Engineer: What surface of the target does this binder cover?

Analyst: A helix, a neighbouring strand and the adjoining loops of a host attachment protein from Pseudomonadota, whose sequence here may be a single domain.

Engineer: The target sequence is MKTTWIVVAESARARIFARSGSKGKLREITDLAHPESRLHDRELTSDLPGRTSDSHGRRHSMEQASDPHEHEADTFAVEVARCIDRGQREGGFDSLVLMAPPKFLGQLRTELSDSARGALVAELDKNLVEVDKKTLERHLSALLQ

The starting minibinder, of 78 residues, is ESIDAVVRRMIEVESGISDGELAEIYRLFLQYSEEEAVAALRRHQAAASPELRARIEEFIEDVEFLFDVSSSVRYYPR

How do they meet?

Analyst: Binder helices 2 and 4 lie against the target helix around Arg138 and His139. Helix 4 continues over target Leu124, and the binder's tail pairs with the strand at Val121 and Glu123. Residues numbered above 100 are always the target's. The structures are modelled, so every binding effect is a prediction rather than a measurement. Each trial is compared with the parent, the best design so far.

Engineer: Suppose p.Phe65Tyr, p.Val73Thr and p.Tyr75Asn are introduced. What happens to binding?

Analyst: It probably weakens greatly. In the parent, Phe65 nestles among target Leu128, Val131, Thr135 and His139, Val73 touches Leu124, and Tyr75 hydrogen-bonds to the Leu143 backbone. Added polarity may suit these largely greasy surfaces poorly, but the variant cannot be placed reliably, so its contacts are unknown.

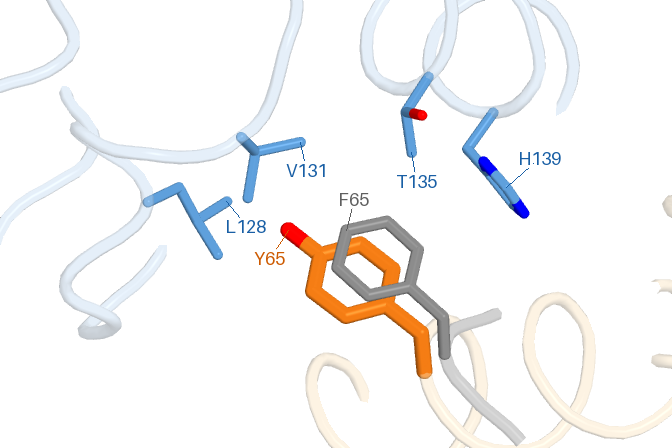
The p.Phe65Tyr swap laid onto the parent's pose, with the old side chain gray, the new one orange, and target Leu128, Val131, Thr135 and His139 blue. In every panel, a dashed line is a polar contact in that particular model; the text counts only contacts that most of the models share.

Engineer: Does the p.Tyr26Phe variant retain less affinity than the parent?

Analyst: No, its predicted affinity is about the same. This helix 2 residue loses its hydrogen bond and packing with target Arg138, but the ring still meets His139 and Ala142. The hydroxyl appears dispensable, though the parent keeps Tyr26.

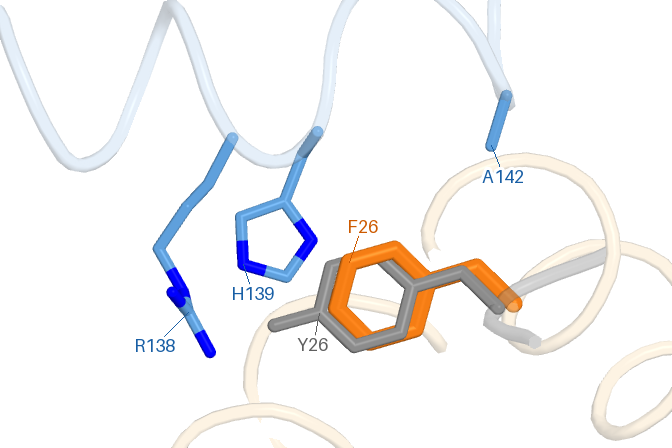
The p.Tyr26Phe swap beside target Arg138, His139 and Ala142.

Engineer: Would p.Glu14Gln, p.Tyr26Phe and p.Phe65Gln compromise the binder's hold?

Analyst: Yes, probably severely. Position 14 loses its salt bridge to target Arg138, Phe26 touches only Arg138, and Gln65 keeps only His139. Since p.Tyr26Phe alone changes little, suspicion falls on the other swaps or the combination.

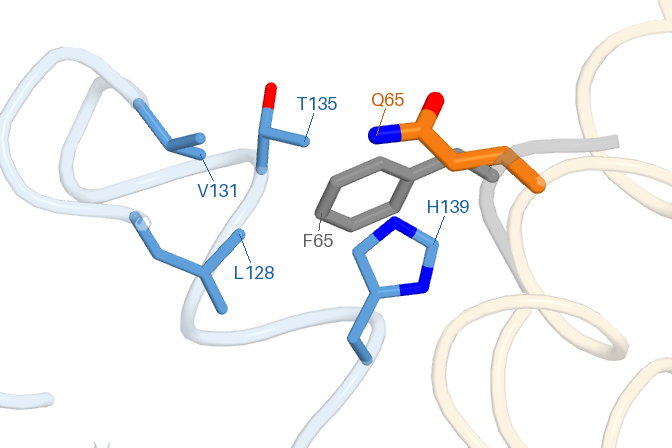
The p.Phe65Gln swap beside target Leu128, Val131, Thr135 and His139.

Engineer: How should p.Tyr26Ser with p.Tyr75Val rank against the parent?

Analyst: Far below it in predicted binding. Little Ser26 only grazes target His139 and Ala142, and binder Ala23 and Arg27 let go of Ser141. Val75 trades the hydrogen bond to Leu143 for contact with Leu144. New contacts near the strand apparently cannot make up for the missing tyrosines.

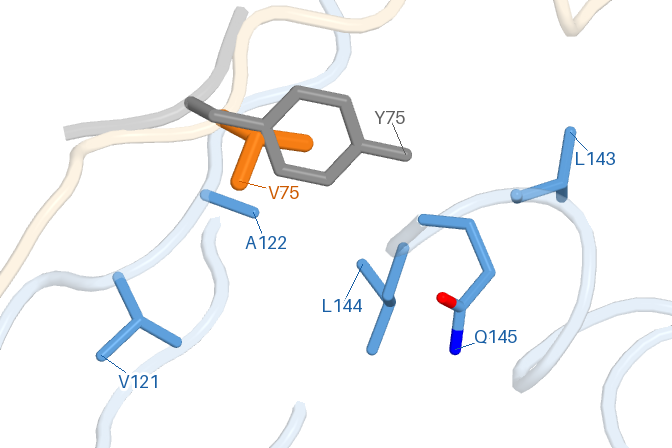
The p.Tyr75Val swap beside target Val121, Ala122, Leu143 and Leu144.

Engineer: Is the version with p.Phe65Leu and p.Val73Ala a better binder?

Analyst: No, it is predicted to be poorer. Leu65 keeps target Val131 and His139 but no longer reaches Leu128 or Thr135, while Ala73 still touches Leu124. Both side chains shrink, which suggests that filling space matters as well as being hydrophobic.

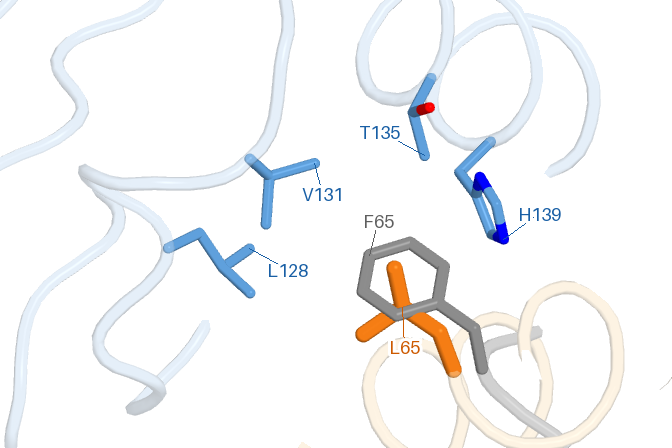
The p.Phe65Leu swap beside target Leu128, Val131, Thr135 and His139.

Engineer: With p.Glu14Phe and p.Phe65Trp, is the binder stronger or weaker?

Analyst: Weaker, by prediction. Trp65 meets the same target residues as phenylalanine, but binder Asp68 stops resting against Lys126 and Val73 leaves Leu124. Phe14 cannot form the Arg138 salt bridge. The bulkier ring may nudge helix 4, though neither swap is isolated.

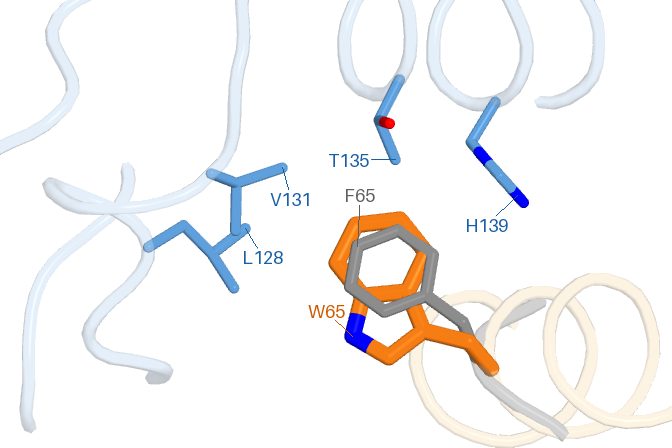
The p.Phe65Trp swap beside target Leu128, Val131, Thr135 and His139.

Engineer: Suppose p.Glu14Thr and p.Asp62Ser go in. What happens?

Analyst: Probably little change in binding, so the parent stays. Both salt bridges to target Arg138 disappear, while Ser62 adds a hydrogen bond to His139. Either that bond compensates or the bridges contribute little, as is common where water competes for charges.

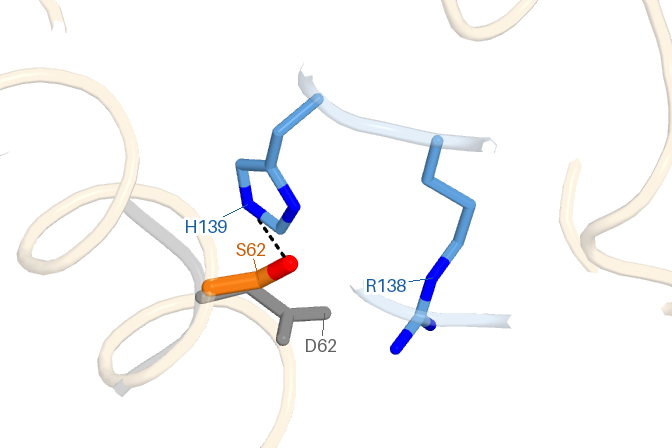
The p.Asp62Ser swap beside target Arg138 and His139.

Engineer: Does a variant with p.Asp19Glu, p.Leu66His and p.Val69Leu retain less affinity?

Analyst: No, it is predicted to hold more, and becomes the parent. On helix 4, His66 keeps leucine's contact with target His139, adds a hydrogen bond to it and reaches Leu143. The longer Leu69 adds Leu128 and His139 to valine's Leu124 and Leu143. Glu19 makes no lasting contact. A closer helix 4 fit plausibly outweighs losses such as Phe65 leaving Val131, but no single swap can take the credit.

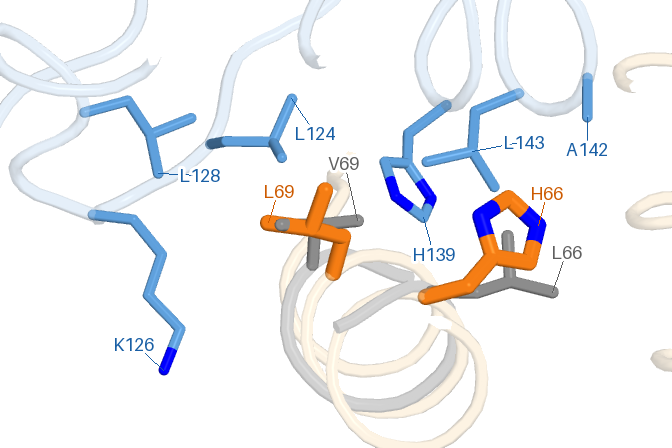
The p.Val69Leu and p.Leu66His swaps beside target Leu124, Leu128, His139 and Leu143.

Engineer: Would p.His66Arg and p.Asp68Gln compromise the hold?

Analyst: Yes, a large loss is expected. Arg66 still touches target His139 but loses the hydrogen bond and the Leu143 contact. Neutral Gln68 lies against Lys126 without aspartate's salt bridge. Either loss could matter.

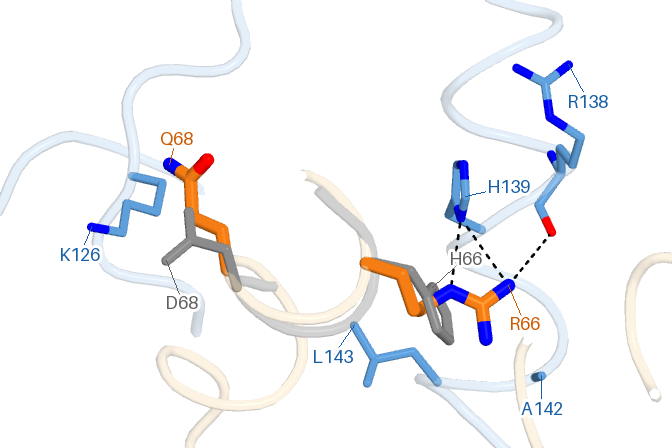
The p.His66Arg and p.Asp68Gln swaps beside target Lys126, His139 and Leu143.

Engineer: Where does p.Tyr26Ile with p.His66Tyr rank?

Analyst: Far below the parent in computed binding. Ile26 loses the ring's contacts with target Arg138 and His139. Tyr66 covers His139, Ala142 and Leu143 but lacks histidine's hydrogen bond. Gains elsewhere, including a salt bridge from binder Glu19 to Arg138, apparently do not compensate.

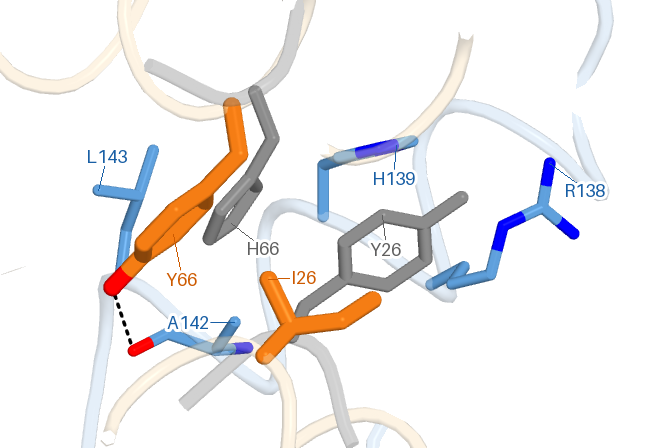
The p.His66Tyr and p.Tyr26Ile swaps beside target Arg138, His139, Ala142 and Leu143.

Engineer: Do p.Asp62Tyr and p.Tyr75Val make a better binder?

Analyst: No, the prediction is a poorer one. Tyr62 replaces the salt bridge to target Arg138 with a hydrogen bond. Val75 has no hydroxyl to offer the Leu143 backbone and merely brushes the surface. Both trials with Val75 so far lose ground, which hints at a role for Tyr75 without isolating it.

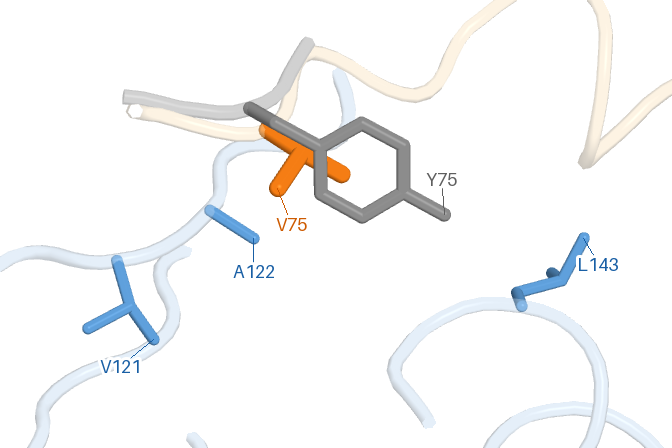
The p.Tyr75Val swap beside target Val121, Ala122 and Leu143.

Engineer: With p.Glu14Asp, p.Leu22Asn and p.Ser70Asn, would you call it stronger or weaker?

Analyst: Weaker, as modelled. Leu22's packing against target Arg138 goes, as do the faint contacts of Glu14 and Ser70. The binder shifts, with Tyr26 leaving His139 and Phe65 leaving Leu128. Leucine may help seat helix 2 against the arginine's hydrocarbon stem.

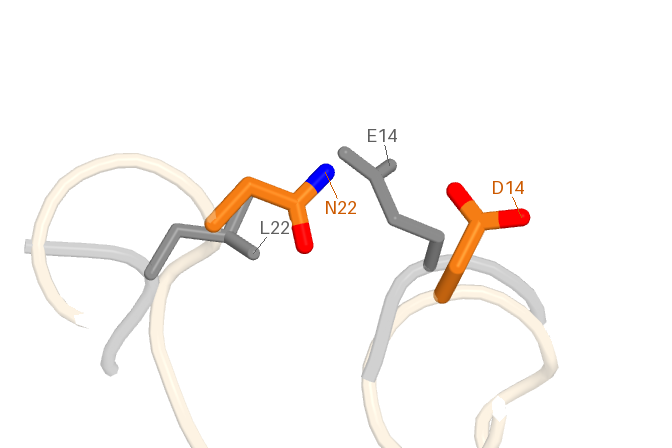
The p.Leu22Asn and p.Glu14Asp swaps, with the parent laid onto the new pose and no target residue near enough to draw.

Engineer: Suppose p.Val73Ile is introduced alone. What happens?

Analyst: Binding likely improves, and this becomes the parent. At the start of the tail, Ile73 keeps target Leu124 and also reaches Ala122, so the extra carbon probably buries more nonpolar surface. Binder Asp62 also gains a hydrogen bond to His139.

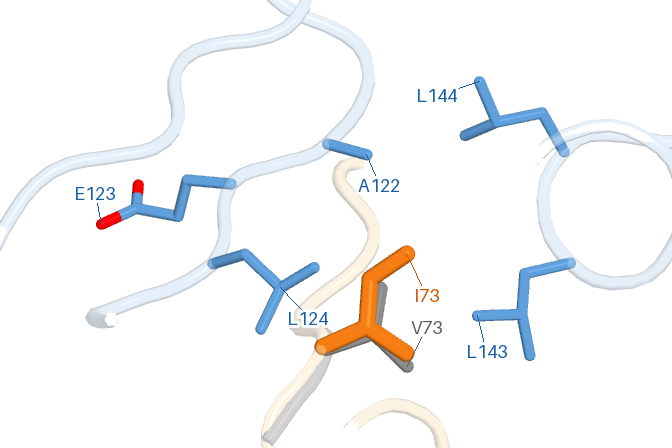
The p.Val73Ile swap beside target Ala122, Glu123 and Leu124.

Engineer: Does a variant with p.Leu22Met, p.Phe65Arg and p.Tyr75Val retain less affinity?

Analyst: Yes, far less is predicted. Met22 preserves the contact with target Arg138, but Arg65 loses Leu128 and Thr135, and Val75 again drops the Leu143 hydrogen bond. A charge is probably unwelcome in phenylalanine's niche, although the other swaps may contribute.

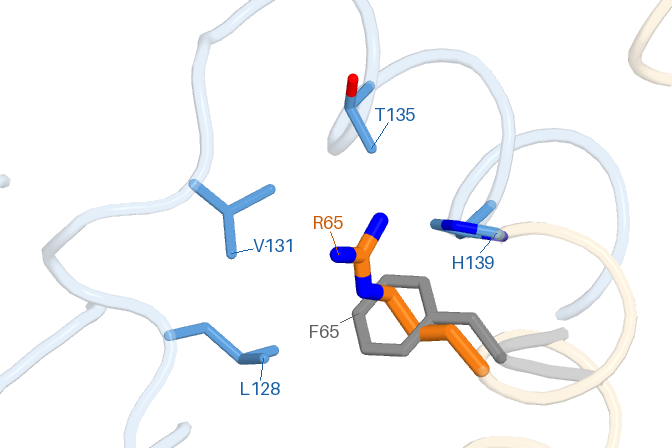
The p.Phe65Arg swap beside target Leu128, Val131, Thr135 and His139.

Engineer: Would p.Leu22Asp and p.Leu30Tyr compromise the hold?

Analyst: Yes, likely by a wide margin. Despite its opposite charge, Asp22 loses leucine's contact with target Arg138. Tyr30 only skims His139 and Ala142, as Leu30 skims Leu143. Binder Ala23, Tyr26 and Arg27 all lose contacts, suggesting that helix 2 sits less snugly.

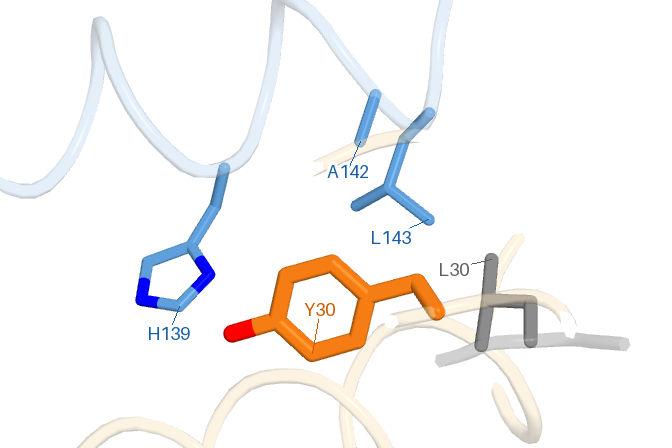
The p.Leu30Tyr swap beside target His139, Ala142 and Leu143.

Engineer: How does p.Val6Leu with p.Phe29Leu rank?

Analyst: Above the parent in predicted binding, so both are kept. Neither position, in helices 1 and 2 respectively, steadily touches the target before or after. Elsewhere, binder Glu19 gains a salt bridge to Arg138 and Ala23 leaves Ser141. Repacking within the binder is possible, but the contacts do not clearly explain the gain.

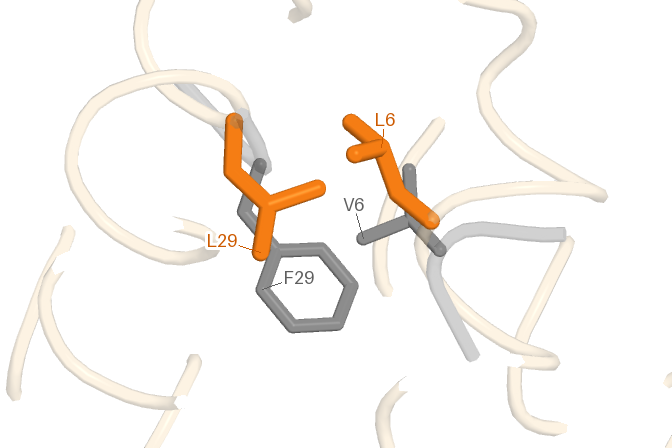
The p.Val6Leu and p.Phe29Leu swaps, with no target residue near enough to draw.

Engineer: Which design is best overall?

Analyst: The one carrying p.Val6Leu, p.Asp19Glu, p.Phe29Leu, p.Leu66His, p.Val69Leu and p.Val73Ile. It is predicted to bind far better than the start, with a confidently modelled interface. Its sequence is ESIDALVRRMIEVESGISEGELAEIYRLLLQYSEEEAVAALRRHQAAASPELRARIEEFIEDVEFHFDLSSSIRYYPR

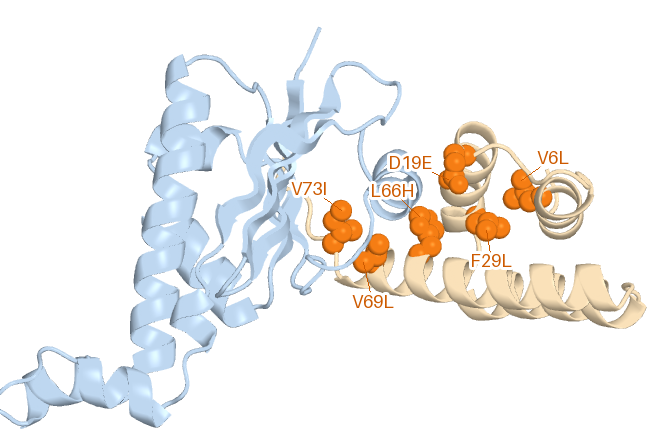
The whole final complex, with the target pale blue, the binder pale orange and side chains that differ from the start as orange spheres.

Engineer: What does this target want from a binder?

Analyst: The predictions favor well-fitted hydrophobic side chains, Phe65, Leu69 and Ile73, across target Ala122, Leu124, Leu128 and His139. Alongside them, His66 hydrogen-bonds to His139 and Asp68 pairs with Lys126. On helix 2 they favor nonpolar Leu22 against Arg138 and an aromatic ring at 26. Glu19 and Asp62 offer Arg138 negative charges, though salt bridges there seem negotiable. In the tail, Tyr75 bonds to the Leu143 backbone, while Arg74 and Tyr76, never varied, pair with the strand.

They disfavor designs that replace Phe65 or Tyr75, put asparagine or aspartate at 22, remove the ring at 26, or put arginine or tyrosine at 66. Those swaps all come in combinations, so each warning is an inference.